# Interface changes in a minibinder against a polyhydroxyalkanoic acid system protein

The target was a polyhydroxyalkanoic acid system protein from Pirellulaceae. Its site was a largely hydrophobic surface of strands and helices, bordered by charged side chains.

Target sequence: MPGFHVEVPHPLGQEAAIEKVQYVLEKMRGRFEGQVKDMQQTWEGNIMVFSFRTMGVDIKGTMDVLEELVIVKGSLPFAAMLFKGRIEKSIREELEKIVNRPPKSPPADPPQ

Starting binder: NSEEEFLRRLRNNPYVVAIIVLIAYRIVTNVVTTIIKFLKANGGGGSLEELPEAVDEAIEETEEEIDEFIDELEEEE

Predicted structure:
Amino acid sequence: MPGFHVEVPHPLGQEAAIEKVQYVLEKMRGRFEGQVKDMQQTWEGNIMVFSFRTMGVDIKGTMDVLEELVIVKGSLPFAAMLFKGRIEKSIREELEKIVNRPPKSPPADPPQ
Amino acid sequence: NSEEEFLRRLRNNPYVVAIIVLIAYRIVTNVVTTIIKFLKANGGGGSLEELPEAVDEAIEETEEEIDEFIDELEEEE
């Protein structure tokens, strides 16, 4: 399938990872509801099949949540294939930025 | 060692798989939207050299959007 493909290891275990995904998907739906049309997701075991439409273009794909790996694949319209590498790089870099966020300020607040 | 540290950081973030979904969804949506809007507005008469810059701008704005969503998500815990 022409499109984007991202694989990321995760240490959560399959069931916990799926649970967190479902929670955040509901938050995403509420927050971004008006920006896409026909957003659908269906779980078949550990695989989520998703689709949505933006600017009249259908985006479809799968997320496969394994015990130690998550694989996200999705379609891209032909014009966007020119930017496939940039899209995939940006996904990885943003994830790395988020998981590598430095601690906030020195912990003067939380004696935690 | 660096692989172990990376996995440790992932373990400290219970939402990491969901964050991957969020990032992919928002980046793909906003980039595709930007490309289609650009092509409709320029109808083959515009300069294609401006499209990569528009895509980069869309990605940068999307990264800010994602950061705000993550901040809100963490505050709800």
């Amino acid at each position: 399938m022409p499109g984007f493909h991202v694989e990321v290891p995760h240490p959560l275990g399959q069931e916990a990872a799926i649970e967190k995904v479902q929670y955040v998907l509901e938050k995403m739906r509420g927050r971004f509801e008006g920006q896409v049309k026909d957003m659908q997701q269906t779980w078949e075991g550990n695989i989520m099949v998703f689709s949505f439409r933006t600017m009249g273009v259908d985006i479809k794909g799968t997320m496969d949540v394994l015990e130690e790996l998550v694989i996200v694949k999705g379609s891209l319209p032909f014009a966007a294939m020119l930017f496939k590498g940039r899209i995939e790089k940006s996904i990885r870099e943003e994830l790395e930025k988020i998981v590598n966020r430095p601690p906030k300020s020195p912990p003067a607040d939380p004696p935690q | 060692n660096s692989e172990e540290e990376f996995l440790r950081r992932l373990r400290n973030n219970p939402y990491v798989v969901a964050i991957i979904v969020l990032i992919a969804y928002r980046i793909v949506t906003n980039v595709v939207t930007t490309i289609i809007k650009f092509l409709k507005a320029n109808g083959g008469g515009g300069s294609l050299e401006e499209l990569p810059e528009a895509v980069d701008e869309a990605i940068e704005e999307t990264e800010e959007e994602i950061d705000e969503f993550i901040d809100e998500l963490e505050e709800e815990e």

The 77-residue binder had three helices, with helix 2 running through the center of the site. All structures and effects came from computational modeling and scoring of the interface, with nothing measured experimentally. Each candidate was made from and compared with the parent sequence, the best binder up to that point.

## Charged border and neighboring helix contacts

Asn13Lys + Arg26Glu + Glu63Arg came out ahead in the prediction. Binder Glu63 in helix 3 had faced the like charge of target Glu94, whereas arginine formed salt bridges with target Glu93 and Glu94. In the binder's first loop, Lys13 replaced a glancing contact with hydrogen bonds to the backbone of target Ile98 and Arg101. These gains probably outweighed the loss of the hydrogen bond from binder position 26 to target Gln35. All three changes were carried forward.

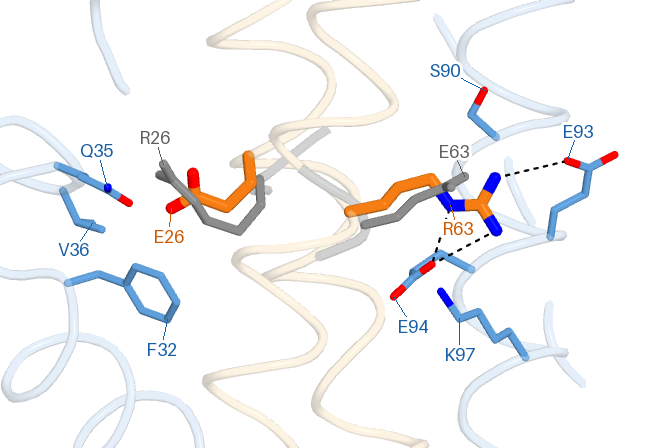
Glu63Arg and Arg26Glu, with old side chains in gray, new ones in orange, and target residues including Gln35, Glu93 and Glu94 in blue. These views use one predicted model apiece and draw its polar contacts as dashes; the text follows the consensus of the predictions, so the two can differ.

Predicted binding was weaker for Lys13Arg + Ile23Val + Glu74Phe. Arginine still bonded to the target backbone, but the shorter valine in helix 2 lost target Leu95. Phenylalanine in helix 3 rested against target Arg101 without the glutamate's salt bridge. Either loss could have contributed.

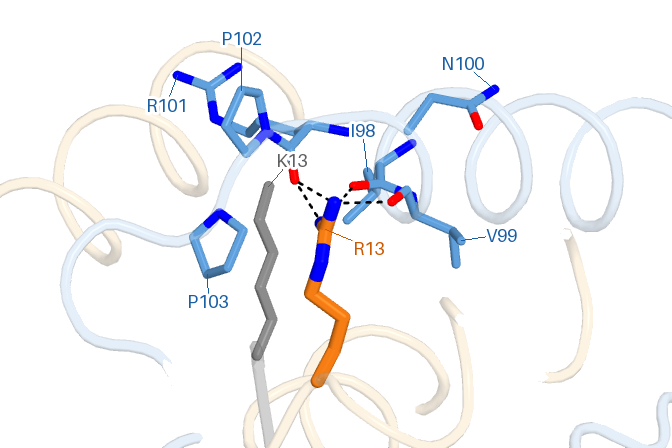
Lys13Arg beside target Ile98, Val99 and Arg101.

The calculation also disfavored Arg9Met + Ile23Val + Glu65Asp. In helix 1, methionine exchanged a hydrogen bond to target Asn100 for nonpolar contact with target Val99, a plausible cost. Valine kept the isoleucine's partners this time, and aspartate in helix 3 leaned more fully on target Phe32.

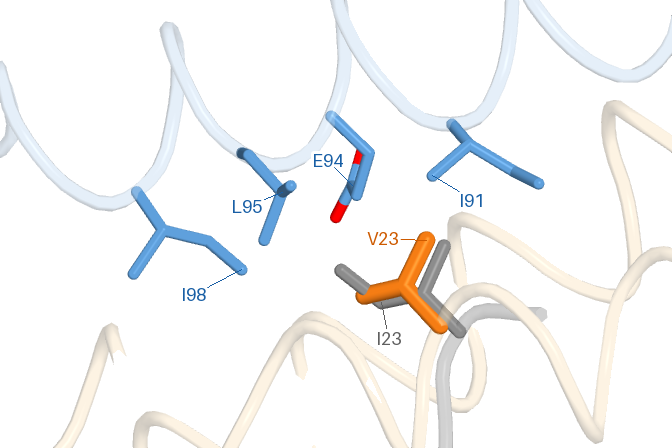
Ile23Val among target Ile91, Glu94 and Leu95.

## Helix 2 and the target's strands

Thr29Val + Thr33Leu + Leu51Trp was far inferior by the score. Both helix 2 threonines had met target Thr54, binder Thr33 through a hydrogen bond that a leucine side chain cannot make. Valine instead met target Phe32 and Phe52, while tryptophan in helix 3 kept target Phe83 and added Ala79. Helix 1 contacts also rearranged, suggesting a disturbance beyond the changed positions.

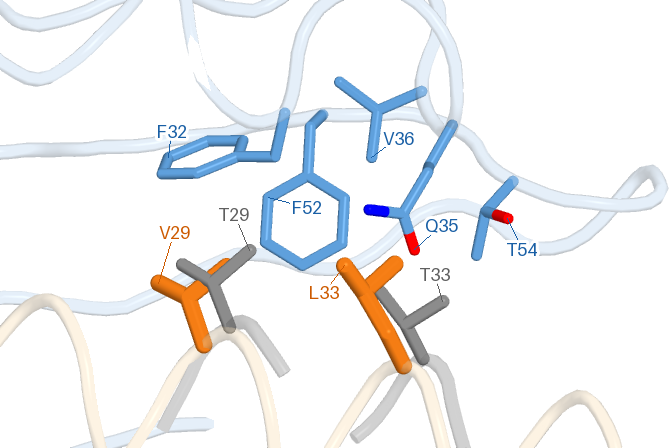
Thr33Leu and Thr29Val near target Phe32, Phe52 and Thr54, with the old binder superimposed on the new pose.

Val28Gly + Glu72Asp was expected to reduce affinity. Binder Val28 had filled a pocket of target Phe4, Phe52, Ile59 and Leu76, which glycine left mostly vacant. Aspartate in helix 3 preserved the salt bridge to target Arg31, making glycine, also a poor helix former, the likelier cause.

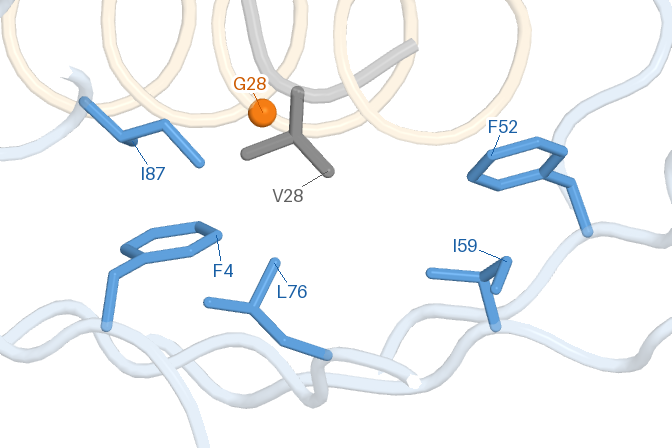
Val28Gly amid target Phe4, Phe52, Ile59 and Leu76.

Glu26Leu + Val31His + Ile35Glu fell far behind in the prediction. The binder could not be placed reliably, so its new contacts were unknown. In the parent sequence, Glu26 had only grazed the target, but Val31 had covered target Ile87, and binder Ile35 had met target Ala79, Ala80 and Phe83. Polar or charged side chains were probably costly to bury on that hydrophobic patch.

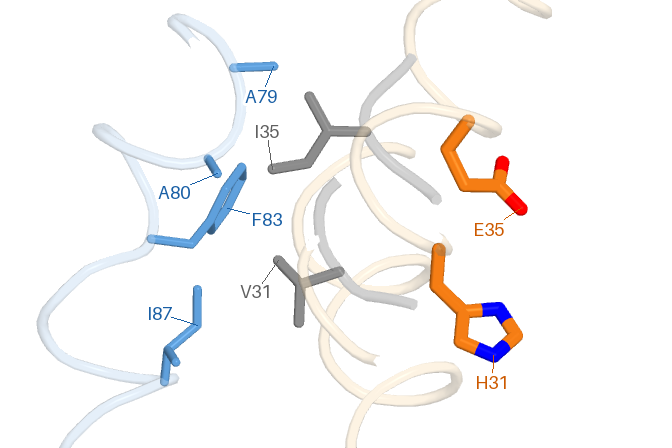
Ile35Glu and Val31His with target Ala79, Ala80, Phe83 and Ile87.

## The hydrophobic center and its flanks

Lys13Ile + Ala18Phe + Pro52Gly was disfavored by the calculation. The binder shifted, and its position 13 lost the hydrogen bonds to the target backbone. Phenylalanine in helix 2 met target Leu25 instead of Val21 and Val24, perhaps because the ring did not fit the alanine's space. Glycine in helix 3 gave up target Phe83.

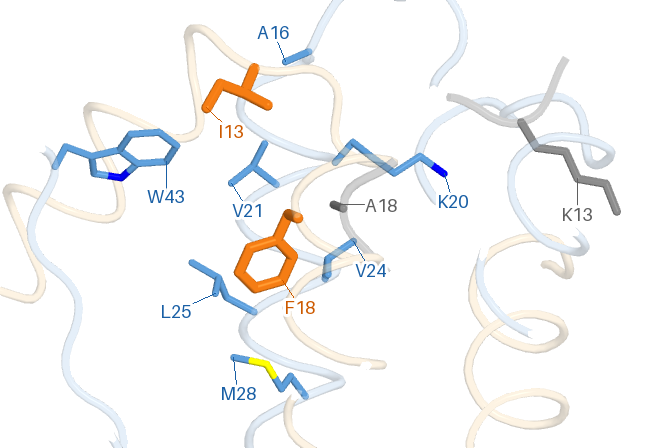
Ala18Phe and Lys13Ile with target Val21, Val24, Leu25 and Trp43.

For Val17Gln + Ile23Val + Tyr25Met, all in helix 2, predicted binding was weaker. Methionine kept hydrophobic contacts but lacked the tyrosine's hydrogen bond to the backbone of target Gln35, and glutamine brought a polar amide against target Val70. Both were possible penalties, while binder position 23 retained its partners.

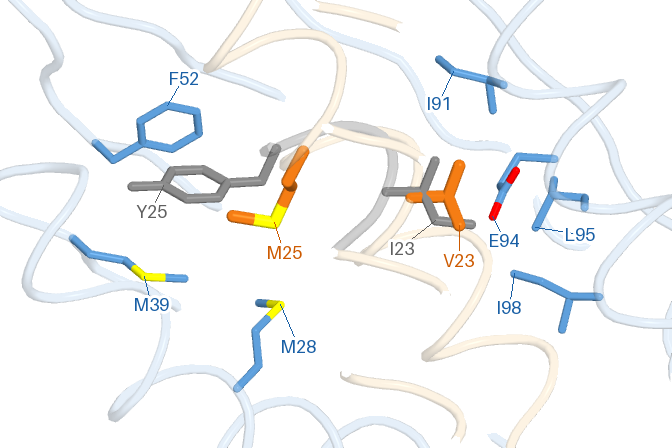
Tyr25Met and Ile23Val near target Met39, Phe52, Ile91 and Leu95.

Pro14Ile + Thr29Ala was expected to reduce affinity sharply. Proline at the start of helix 2 had rested on target Leu12 and Lys20, whereas isoleucine found no lasting partner. Alanine touched target Phe52 in place of Thr54, and binder Phe6 lost contacts too. The original pair may have helped seat the binder.

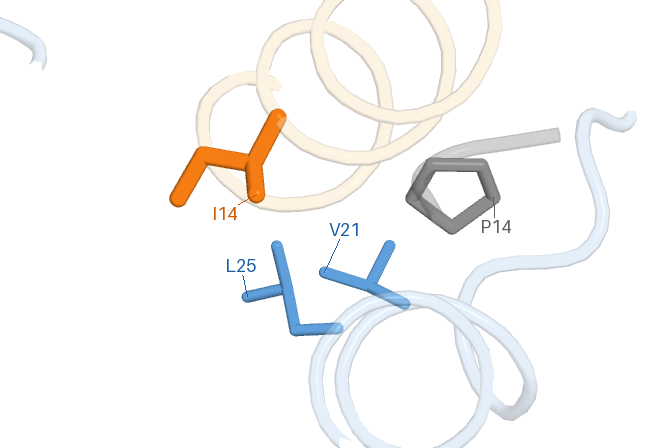
Pro14Ile with target Val21 and Leu25, the old binder overlaid on the new pose.

Val28Leu + Arg63Asn was inferior by the score. Leucine reached target Ile87 but left Ile59 and Leu76, suggesting a poorer match to the target's pocket. Neutral asparagine still touched target Glu94 but gave up the arginine's salt bridges.

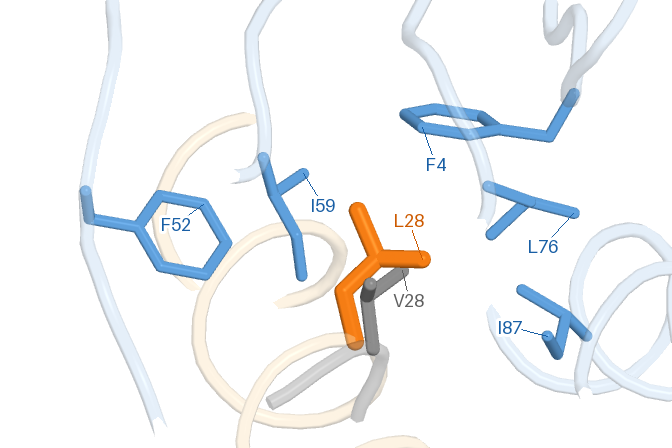
Val28Leu among target Phe4, Phe52, Ile59, Leu76 and Ile87.

The calculation favored Val17Ile + Pro52Ala. Binder Val17 had touched target His10 and Leu12; the larger isoleucine met target His10, Val21 and Val70, plausibly filling the hydrophobic space more completely. Alanine kept target Phe83, although a backbone hydrogen bond to target Arg86 disappeared. This candidate became the parent sequence.

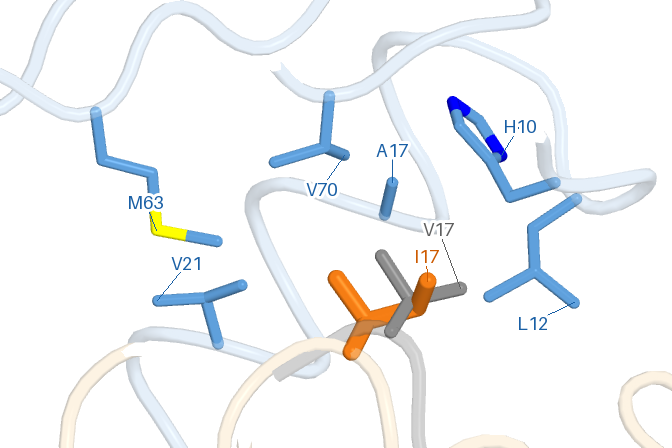
Val17Ile beside target His10, Leu12, Val21 and Val70.

## Polar contacts and packing along helix 2

Predicted binding was much weaker with Lys13Ile + Thr33Asp + Ile59Val. Isoleucine could not replace the lysine's hydrogen bonds and made no persistent target contact. Aspartate kept the bond to target Thr54 but placed a charge against target Met55, possibly a further cost. Position 59 in binder helix 3 made only marginal contact before and after.

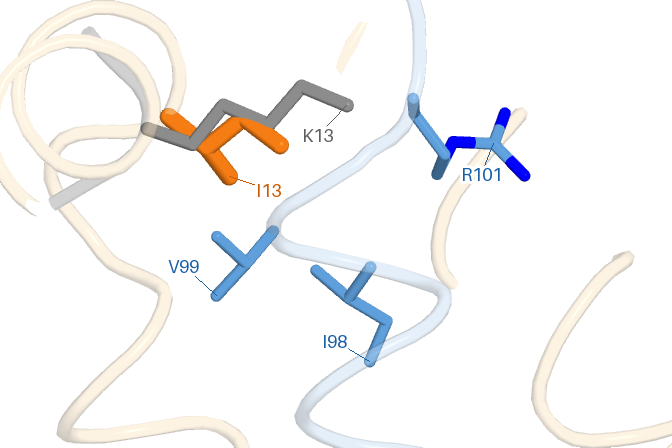
Lys13Ile with target Ile98, Val99 and Arg101.

Arg9Thr + Val28Ile + Thr29Tyr came out behind in the prediction. Threonine lost the arginine's hydrogen bond to the backbone of target Asn100. Isoleucine kept the pocket contacts and added target Ile87, while tyrosine added target Gln35 and Phe52. Those gains did not explain the outcome; the lost bond or crowding might have.

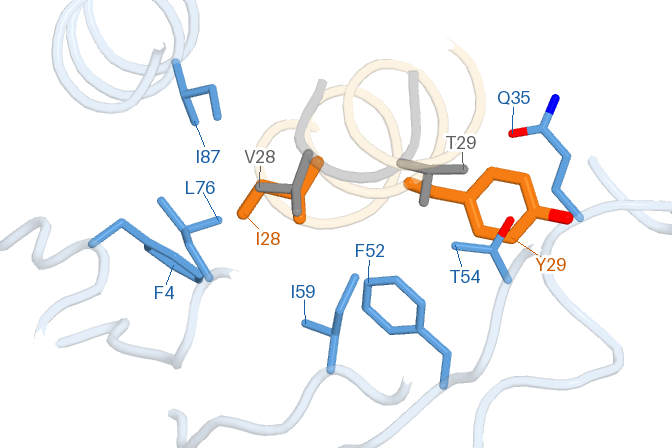
Val28Ile and Thr29Tyr near target Phe4, Gln35, Phe52 and Thr54.

Leu22Phe + Leu39Tyr + Glu77Gln was superior by the score. Binder Leu22 had contacted target Met28, and the broader phenylalanine spanned target Met28 and Val36. Tyrosine at the far end of helix 2 and the terminal glutamine only brushed the target. The ring was therefore a plausible contributor, although binder Glu74 also gained a salt bridge to target Arg101. All three changes entered the parent sequence.

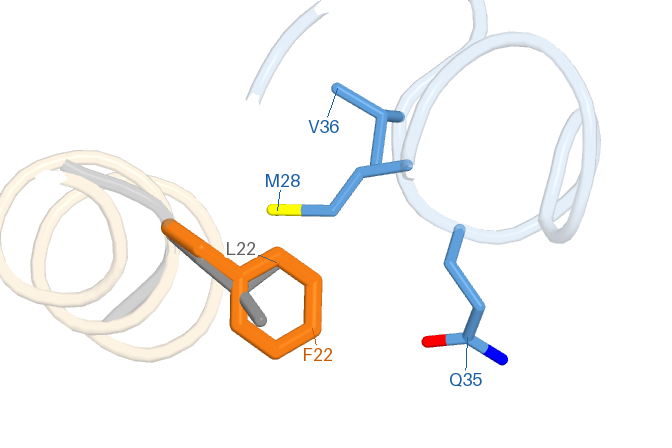
Leu22Phe beside target Met28, Gln35 and Val36.

## Helix 1 and the target's helical face

Phe6Ile + Arg11Gln + Ile70Ala was expected to reduce affinity. Binder Phe6 had bridged target Val8, Pro9, Glu96 and Val99, whereas isoleucine scarcely reached the target. Glutamine lost the hydrogen bond to the backbone of target Pro11, and alanine in helix 3 lost target Arg101. Each smaller side chain may have contributed.

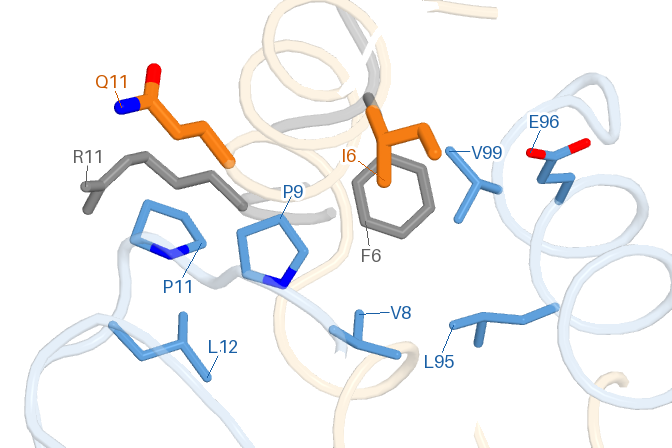
Phe6Ile and Arg11Gln with target Val8, Pro9, Pro11, Glu96 and Val99.

Arg11His + Ile27Val + Ala52Met was disfavored by the calculation. Histidine lacked the arginine's bond to target Pro11, probably for want of reach. Valine in helix 2 still met target Ile87, Ser90 and Ile91, and methionine kept target Phe83, but binder Phe22 lost target Met28.

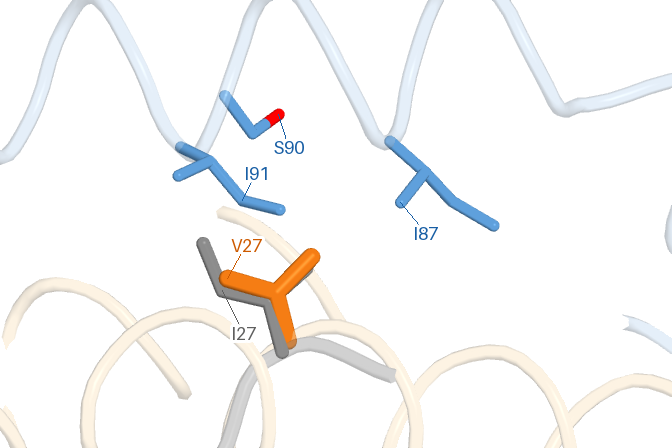
Ile27Val against target Ile87, Ser90 and Ile91.

## The whole interface

The best design carried Asn13Lys + Val17Ile + Leu22Phe + Arg26Glu + Leu39Tyr + Pro52Ala + Glu63Arg + Glu77Gln. Its predicted binding was far stronger than that of the starting binder, and its interface was modeled with confidence.

Final binder: NSEEEFLRRLRNKPYVIAIIVFIAYEIVTNVVTTIIKFYKANGGGGSLEELAEAVDEAIEETREEIDEFIDELEEEQ

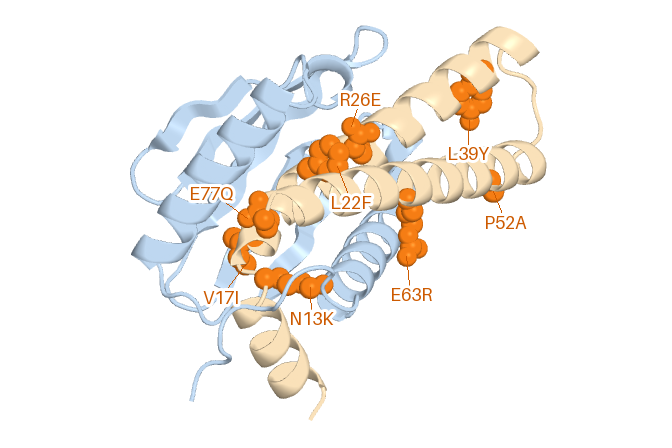
The final complex, with the target in pale blue, the binder in pale orange, and side chains that differ from the start as orange spheres.

Because changes were always combined, preferences at single positions remained inferences. The predictions favored a closely fitted, mostly hydrophobic binder helix 2, with isoleucine at 17, a small residue at 18, aromatic rings at 22 and 25, valine at 28, and branched nonpolar residues at 23, 27, 31 and 35. Binder Phe6, Pro14, Thr29 and Thr33 appeared to help seat the design. At the border, the calculation favored long basic side chains: binder Arg9, Arg11 and Lys13 for hydrogen bonds to the target backbone, and binder Arg63 opposite target Glu93 and Glu94. It disfavored candidates that removed those polar contacts, shrank well-packed side chains, added bulk at binder positions 18, 28 or 29, or set polar groups against the target's hydrophobic surface.